The target is a DUF6894 domain-containing protein from Sphingomonas, possibly a single domain of it.

Target sequence: MQRYRFQFGDVGGFAGETLESDHSSGEDAMCDAARTAAEMLKEQAQAGPGLNGFTITIVGPDGQAVGGIEVLIRGPSDRL

Starting antibody Fv, with its heavy (HC) and light (LC) chains each numbered sequentially: VH: EVKLVESGGDLVKPGGSLKLSCAASGFTFSKYAMSWVRQTPDKRLEWVATINYDGSETYYPDSVKGRFTISRDNAKNTLYLQIDSLKSEDTAIYFCARRYMLYAFAYWGQGTSVTVSS VL: DIVMTQSPATLSVTPGDRVSLSCRASQTIYSRLHWYQQKSHESPRLLIKFATMLVSGIPSRFSGSGSGSDFTLSINSVEPEDVGVYYCQNFQDDLVTFGGGTKLEIK

Modelled complex:
């Protein structure tokens, strides 16, 4: 088990926050980040209109970026 | 300032029914999911219901499913909990809580007391 | 279902002590754990979210640590106002589970 960090971007009260979690591999960390992103997106939808995209950057034990999750929301908005 | 005020707790007999209310103010009620959490006499906390912002989805633990109904009236800024077929184990203080990201409950009411006794 | 087990059930301390409260999950929950304080005759108060993130307005003497299945709430230097019951809470798939609580009291 090694320590990974999830860095949150563009997420309401989580922007600039860092979550630490121990994982056996970068792949395990990526799976947990994906589940977390899915839960956060569901929470936004359950809290009503105003969905926003966000990012989770995964940083490995050596300080290197391992990967990330990016959630993009495209509205029914203006098409020119 | 977020404010949640529960009411409707009472002394009731087993098999009876009761409807609890929670009046919300200080925020746009219709934009938030809401939950009920109860505290039994032994001080244990138990989540009992969640409702999404427009009332279209509700969630319950198995222990209360079929007996408890959460609902909301967004025009009145009010959350409800209907409790049917009351049992002695439903004796508790019932808190209204605003659900925050990932089920963190940052705002709670002061609770309303329900006692189920013969 | 995930069972959350807190220990000890009661902790008696002297002001100024450093204390640690334990919460164990029956399976890995990564960092999906929140901590609450409940003082006598009050509603629960959110202290820590996601195992380690201190909530704004909570005194810095409180801290959380752990991930996976073993979690700790620490109070660096206990103050008399910290008397109360402390709960850990997990969530999974729209289900919420609280631990049984740890009562902190002053000798």
């Amino acid at each position: 088990m090694q320590r990974y960090r999830f860095q949150f971007g563009d997420v309401g009260g989580f922007a600039g926050e860092t979550l630490e979690s121990d994982h056996s591999s970068g792949e395990d960390a990526m799976c947990d980040a994906a589940r977390t992103a899915a839960e956060m997106l569901k929470e936004q939808a359950q809290a009503g209109p105003g969905l926003n995209g966000f990012t989770i950057t995964i940083v490995g034990p050596d300080g290197q970026a391992v990967g990330g999750i990016e959630v993009l929301i495209r509205g029914p908005s203006d098409r020119l | 300032e977020v404010k949640l005020v529960e009411s409707g707790g009472d002394l009731v007999k087993p098999g009876g029914s009761l409807k609890l209310s929670c009046a919300a103010s200080g925020f746009t009620f219709s934009k938030y999911a809401m939950s009920w959490v109860r505290q039994t006499p032994d001080k244990r906390l138990e989540w009992v219901a969640t409702i999404n912002y427009d009332g279209s989805e509700t969630y319950y633990p198995d222990s209360v499913k079929g007996r408890f109904t959460i609902s909301r009236d967004n025009a009145k800024n009010t959350l409800y909990l209907q409790i049917d077929s009351l049992k002695s184990e439903d004796t508790a203080i019932y808190f209204c809580a605003r659900r925050y990201m990932l089920y963190a409950f940052a705002y709670w009411g002061q609770g309303t007391s329900v006692t189920v006794s013969s | 279902d995930i069972v959350m087990t807190q220990s000890p059930a009661t902790l008696s301390v002297t002001p100024g002590d450093r204390v640690s409260l334990s919460c164990r999950a029956s399976q890995t929950i990564y960092s999906r754990l929140h901590w609450y304080q409940q003082k006598s005759h009050e509603s629960p108060r959110l202290l820590i979210k996601f195992a380690t993130m201190l909530v704004s307005g909570i005194p810095s003497r409180f801290s959380g640590s752990g991930s996976g299945s073993d979690f700790t709430l620490s109070i660096n230097s206990v103050e008399p106002e910290d008397v109360g019951v402390y709960y850990c809470q997990n969530f999974q798939d729209d289900l919420v589970t609280f631990g049984g609580g740890t009562k902190l009291e002053i000798k």

All structures and binding outcomes here are a model's predictions, and none was measured in the lab.

The first mutant changed HC Met101 to Arg in CDR-H3 and LC Asp93 to Trp in CDR-L3. The methionine had rested against target Phe14 and Met40, while the aspartate had no consistent contact. Predicted affinity was higher, and this became the current lead. HC Arg101 still lay against Phe14 and added a hydrogen bond to the target's Gly12 backbone, and LC Trp93 covered target Ala38 and Glu39. LC Gln92 also gained a hydrogen bond to target Arg35, and LC Tyr30 settled against target Asp28. Both new side chains plausibly suited this acidic surface, though their contributions could not be separated.

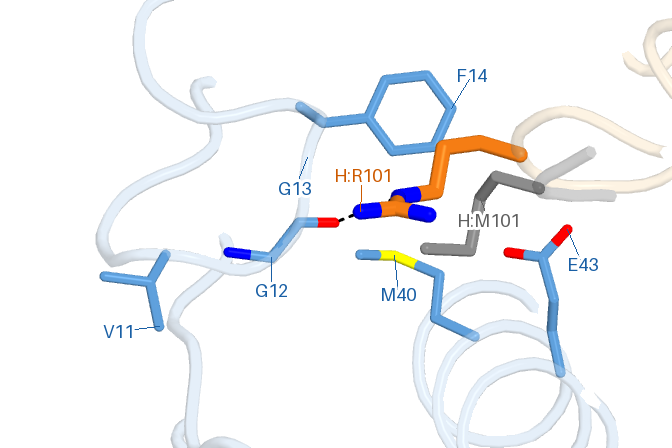
HC Met101 to Arg near target Gly12, Phe14 and Met40, with the old side chain gray, the new one orange and target residues blue. These views use one predicted model apiece and draw its polar contacts as dashes; only those that persist from model to model count as bonds in the text.

Next came LC Tyr30 to Trp and LC Phe50 to Tyr. The tyrosine, in CDR-L1, had touched target His23, Asp28 and Asp32 and hydrogen-bonded to Asp28; the phenylalanine, in CDR-L2, had lain on target Leu19. By the model, this mutant was far less likely to bind. It had no reliable pose, so extra bulk at one site or a hydroxyl beside the leucine were only possible explanations.

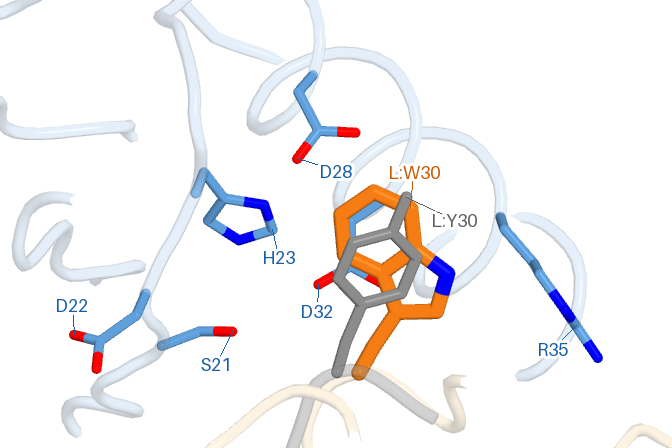
LC Tyr30 to Trp, overlaid on the earlier pose, near target His23, Asp28 and Asp32.

The third mutant combined LC Ser31 to Ala, LC Met53 to Gln and LC Trp93 to Asp. The serine had hydrogen-bonded to target Ser21 and the Glu20 backbone, the methionine had lain along target Glu17, Thr18 and Leu19, and the tryptophan had covered Ala38 and Glu39. Predicted affinity fell. LC Gln53 found a hydrogen bond to the Thr18 backbone, but LC Ala31 and LC Asp93 only grazed the target, and the LC Gln92 bond disappeared. Losing the serine's grip on the target strand may have contributed.

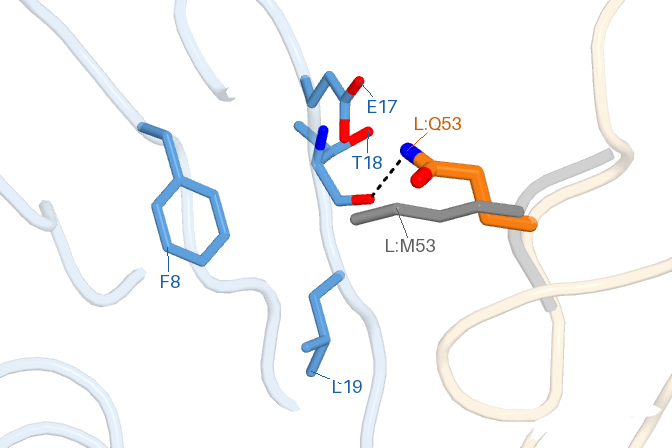
LC Met53 to Gln beside target Glu17, Thr18 and Leu19.

LC Phe50 to Met was then paired with LC Gln92 to Arg, replacing the ring on target Leu19 and the hydrogen-bond partner of target Arg35. Binding became much less likely in the model, which could not place the antibody with confidence. An arginine facing Arg35 might have been repelled, and a flexible methionine might have covered Leu19 less well.

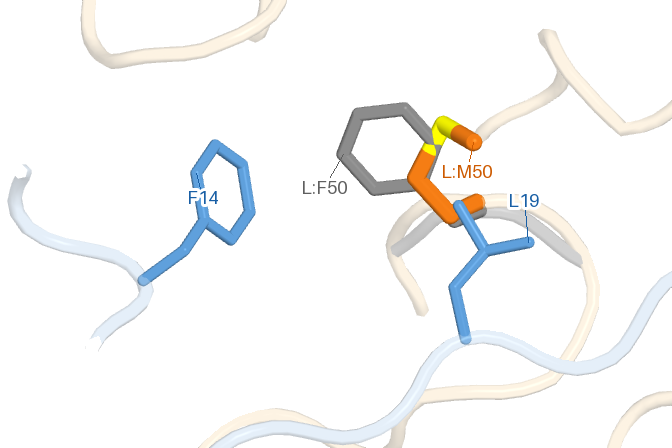
LC Phe50 to Met, overlaid on the earlier pose, near target Phe14 and Leu19.

The fifth mutant carried HC Arg99 to Pro and LC Tyr30 to His. The arginine, in CDR-H3, had leaned on target Glu43 and Gln46 and hydrogen-bonded to the latter; the tyrosine had sat against His23, Asp28 and Asp32. Predicted affinity dropped sharply, and no dependable pose emerged. Proline cannot donate that hydrogen bond and may have distorted the loop, but the histidine's effect was not separable.

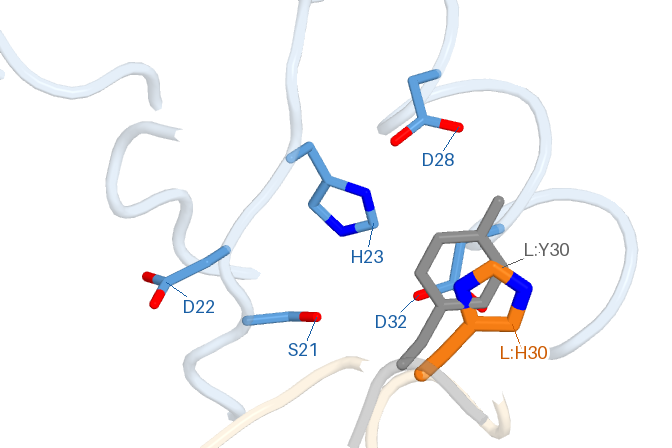
LC Tyr30 to His, overlaid on the earlier pose, near target His23, Asp28 and Asp32.

Three tyrosines were replaced together: HC Tyr59 to Phe, HC Tyr103 to His and LC Tyr30 to Phe. They had, respectively, hydrogen-bonded to target Gln46, brushed Glu43 and hydrogen-bonded to Asp28. The model rated this mutant less likely to bind. Its pose was uncertain, though both phenylalanines lacked the hydroxyls that presumably made those bonds.

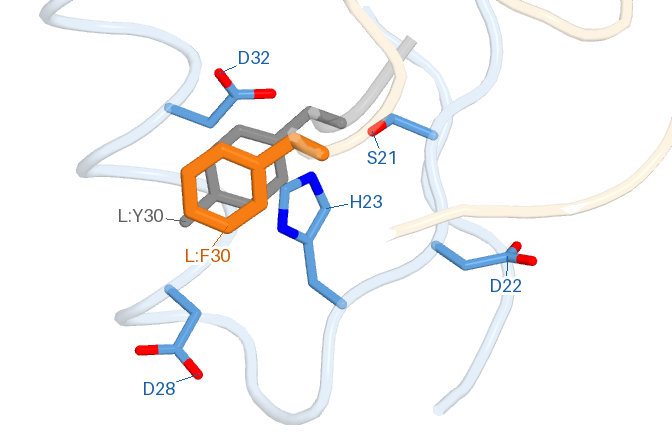
LC Tyr30 to Phe near target His23, Asp28 and Asp32.

Another mutant brought together HC Arg101 to Leu, HC Leu102 to Tyr and LC Ser31 to Asn. The arginine had contacted target Gly12 and Phe14, and the serine Glu20 and Ser21. The leucine had nestled against target Glu39, Met40 and Glu43, with its backbone bonded to Glu43. Predicted affinity was far lower. No trustworthy pose showed why; a tyrosine may have been too large against the helix, and polar contacts were at risk at both other sites.

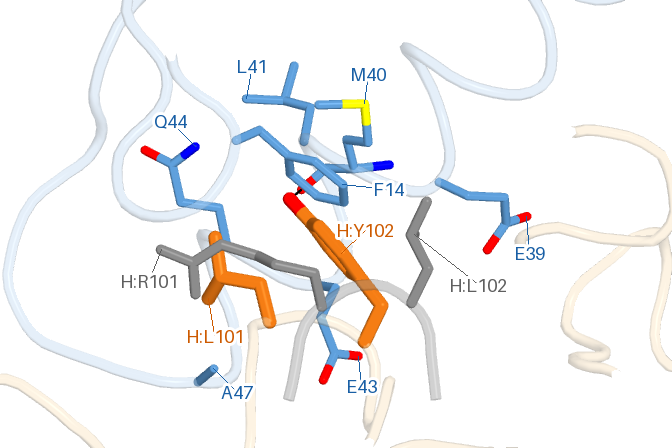
HC Leu102 to Tyr and HC Arg101 to Leu near target Phe14, Glu39, Met40 and Glu43.

The eighth mutant made HC Lys31 to Tyr, HC Arg101 to Phe and LC Trp93 to His. The lysine, in CDR-H1, had only skimmed target Ala47 and Gly48, while the arginine held the Gly12 backbone and Phe14, and the tryptophan covered Ala38 and Glu39. This combination was less likely to bind, by the model. HC Tyr31 reached target Pro49, but HC Phe101 and LC His93 made only glancing contacts, and LC Tyr30 no longer lay against Asp28. One new contact at the rim apparently did not offset the losses.

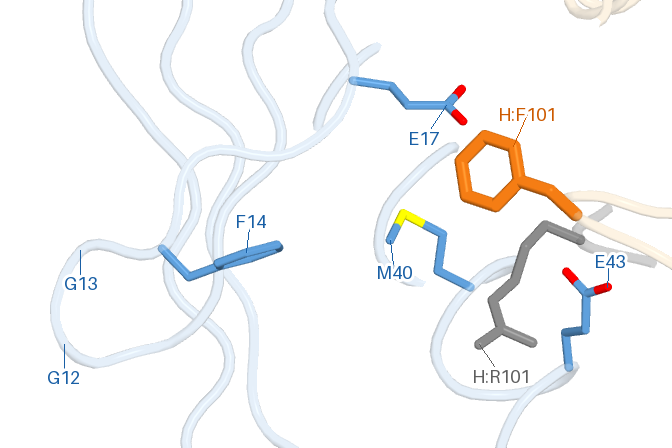
HC Arg101 to Phe near target Gly12, Phe14, Glu17, Met40 and Glu43.

HC Arg101 to Gln was tried with LC Trp93 to Asp, again altering the contacts with target Gly12 and Phe14 and with Ala38 and Glu39. Predicted affinity was essentially unchanged, and the current lead was kept. HC Gln101 lay against target Gly13 and Phe14 and hydrogen-bonded to the Gly13 backbone. LC Asp93 scarcely reached Arg35, and the neighboring contacts gained in the first mutant were lost. This suggested that a long hydrogen-bond donor could serve at HC 101 without a charge, and that the tryptophan was not indispensable.

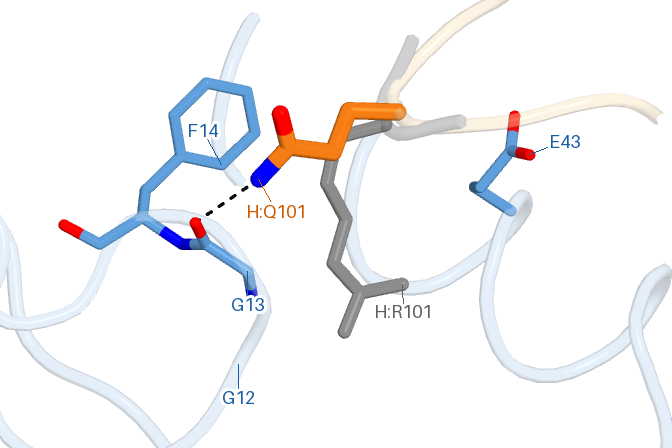
HC Arg101 to Gln beside target Gly12, Gly13 and Phe14.

The tenth mutant changed two CDR-H1 neighbors, HC Lys31 to Asn and HC Tyr32 to His, both of which had lightly touched target Ala47. The model found it more likely to bind, and it became the current lead. The new residues still only brushed Ala47, so their contacts did not explain the gain.

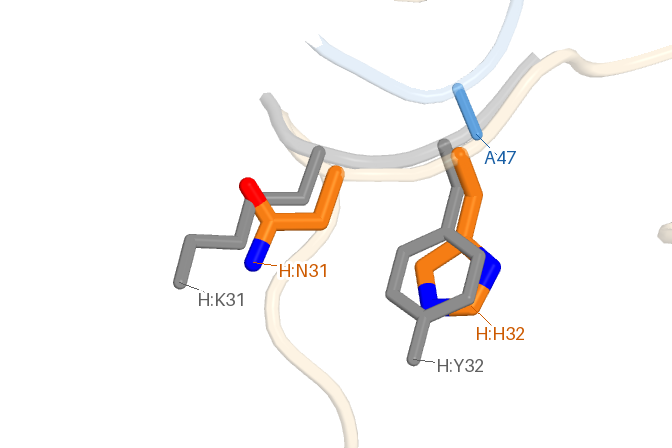
HC Lys31 to Asn and HC Tyr32 to His near target Ala47.

From there, HC Asn31 to Lys was combined with HC Arg99 to Ile and LC Trp93 to Asp. The asparagine had been marginal, but in the current lead the arginine formed a salt bridge with target Glu43 and a hydrogen bond to Gln46. The tryptophan spanned target Arg35, Ala38 and Glu39, with a backbone hydrogen bond to Glu39. Predicted affinity fell steeply. HC Lys31 remained peripheral, HC Ile99 hardly met Glu43, and LC Asp93 had no lasting contact. Since that aspartate had been tolerated in the ninth mutant, losing the arginine's polar bonds seemed the likeliest cause.

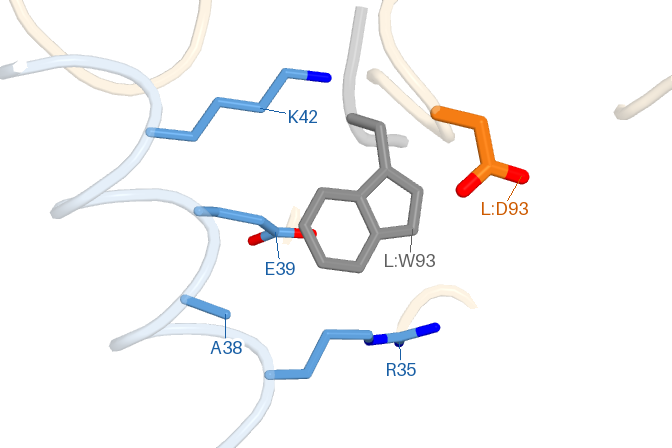
LC Trp93 to Asp near target Arg35, Ala38, Glu39 and Lys42.

HC Tyr103 to Arg and LC Tyr30 to His followed. The former tyrosine had just grazed target Glu43, and the latter had contacted His23, Asp28 and Asp32. The mutant was much less likely to bind, according to the model. Yet HC Arg103 formed a salt bridge with Glu43 and a hydrogen bond to the Glu39 backbone, and HC His32, HC Ala33 and LC Phe91 gained contacts. LC His30 kept His23 and Asp32 but not Asp28. Meanwhile, the hydrogen bonds from the HC Leu102 backbone to Glu43 and from LC Arg32 to target Thr36 vanished. The new arginine may have rearranged the interface at the expense of better-placed bonds.

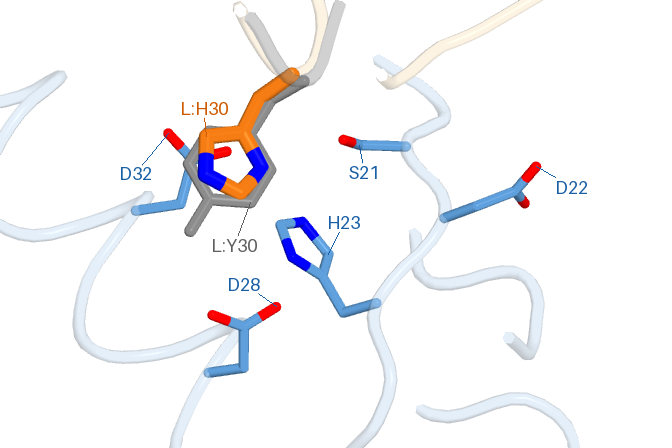
LC Tyr30 to His beside target His23, Asp28 and Asp32.

The next mutant contained HC Arg99 to Asn, HC Arg101 to Leu and LC Tyr30 to Lys. These residues had engaged target Glu43 and Gln46, Phe14, and the patch around Asp28, respectively. A large fall in predicted affinity resulted, with no credible pose. Asparagine is neutral and much shorter than arginine, so it probably could not replace the link to Glu43, though the other mutations may have added to the loss.

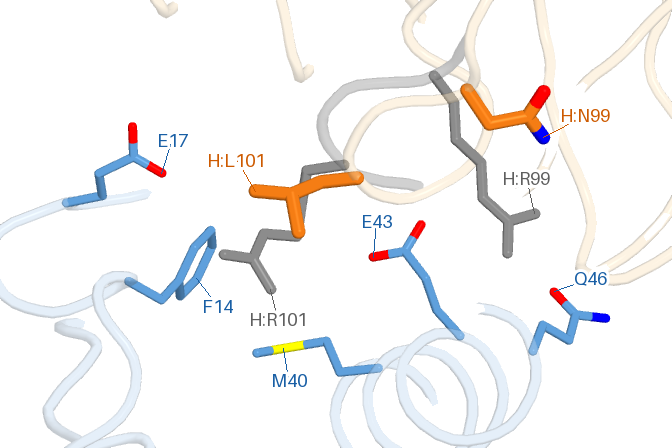
HC Arg101 to Leu and HC Arg99 to Asn, overlaid on the earlier pose, near target Phe14, Glu43 and Gln46.

HC Arg99 to Asn was also tested with HC Arg101 to Ser, changing the same contacts with target Glu43, Gln46 and Phe14 while leaving the LC alone. Again the model made binding far less likely and settled on no firm pose. Changing these two arginines was therefore enough for a large loss, perhaps because short, neutral side chains could neither reach nor complement the acidic surface.

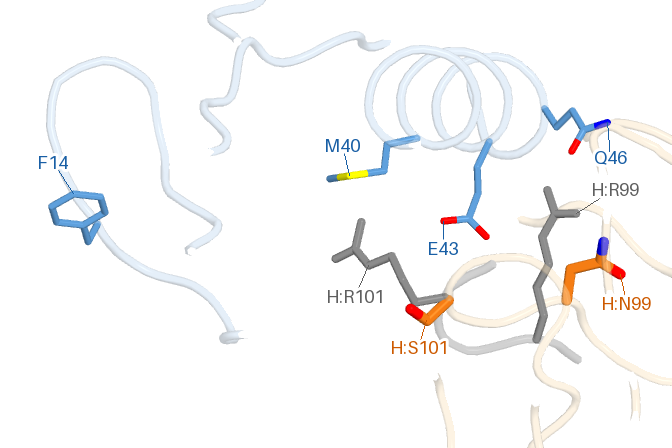
HC Arg101 to Ser and HC Arg99 to Asn near target Phe14, Glu43 and Gln46.

The fifteenth mutant paired HC Arg101 to His with LC Arg32 to Gly. The HC arginine had rested on target Phe14. The LC arginine had formed salt bridges with target Asp32 and Glu39 and a hydrogen bond to Thr36, despite lying against the like-charged Arg35. Predicted affinity was much lower, and the pose was unresolved. Glycine could make none of those side-chain bonds, making it the stronger suspect, although it was not tested alone.

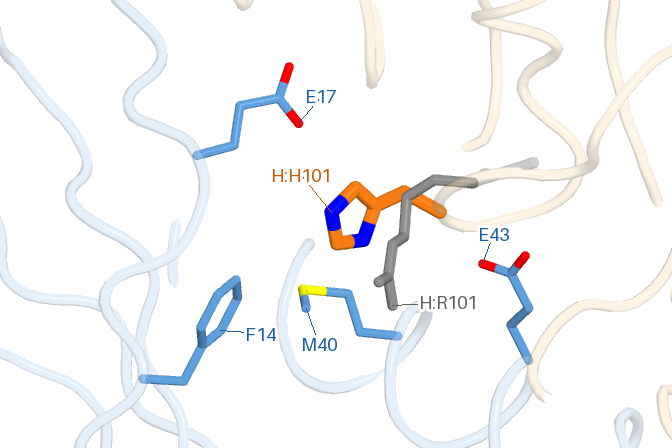
HC Arg101 to His near target Phe14, Glu17, Met40 and Glu43.

The sixteenth mutant combined LC Tyr30 to His, LC Met53 to Gln and LC Phe91 to Tyr. The tyrosine had contacted target His23, Asp28 and Asp32, the methionine had run along Glu17 to Leu19, and the phenylalanine had skimmed Glu39. It was more likely to bind, by the model, and became the current lead. LC His30 retained His23 and Asp32, while LC Gln53 and LC Tyr91 only grazed Thr18 and Glu39. These sparser contacts did not account for the improvement. The result did suggest that earlier losses involving LC His30 or LC Gln53 owed more to the accompanying mutations.

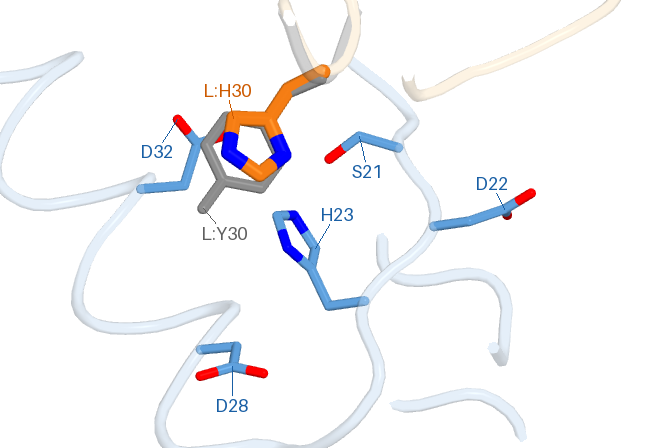
LC Tyr30 to His near target His23, Asp28 and Asp32.

That mutant was the best overall, with far higher predicted affinity than the starting antibody and a moderately confident interface. It carried HC Asn31, His32 and Arg101, and LC His30, Gln53, Tyr91 and Trp93.

Final sequence: VH: EVKLVESGGDLVKPGGSLKLSCAASGFTFSNHAMSWVRQTPDKRLEWVATINYDGSETYYPDSVKGRFTISRDNAKNTLYLQIDSLKSEDTAIYFCARRYRLYAFAYWGQGTSVTVSS VL: DIVMTQSPATLSVTPGDRVSLSCRASQTIHSRLHWYQQKSHESPRLLIKFATQLVSGIPSRFSGSGSGSDFTLSINSVEPEDVGVYYCQNYQWDLVTFGGGTKLEIK

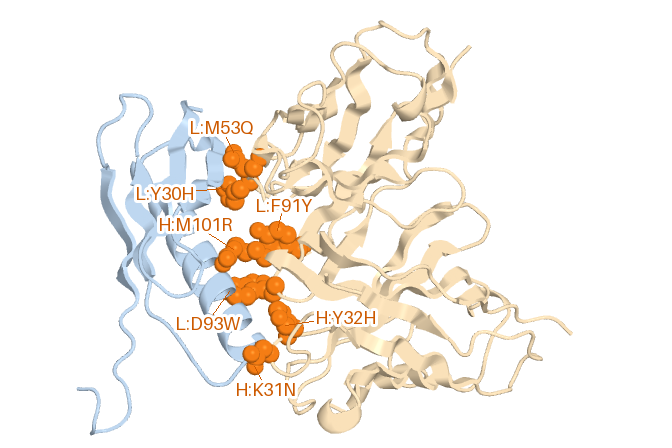
The final complex, with the target pale blue, the binder pale orange and side chains that differ from the start shown as orange spheres.

Taken together, the predictions favored long, positively charged side chains facing the target's acidic residues. HC Arg99 engaged Glu43 and Gln46, and LC Arg32 bridged Asp32 and Glu39. HC Arg101 ended up on Phe14, bonded to the Gly13 backbone and sharing Glu17 with LC Lys49 and HC Tyr100; glutamine was a workable substitute there in one combination.

The favored designs also kept compact hydrophobic contacts, with HC Leu102 on target Glu39 and Met40 and LC Phe50 on Leu19. LC Trp93 covered the helix but appeared replaceable, and either histidine or tyrosine served at LC 30. Polar groups completed the interface: LC Ser31 and LC Ser67 held the target strand at Glu20 and Asp22, LC Gln92 met Arg35, LC Asp94 paired with Lys42, and HC Tyr53 and HC Tyr59 bonded to Gln46.

The predictions disfavored mutants that replaced HC Arg99 or LC Arg32, enlarged HC Leu102, altered LC Phe50 or LC Ser31, or added arginine at LC 92 or HC 103, even where that created a salt bridge. Because every mutant carried several mutations, each of these preferences remained an inference.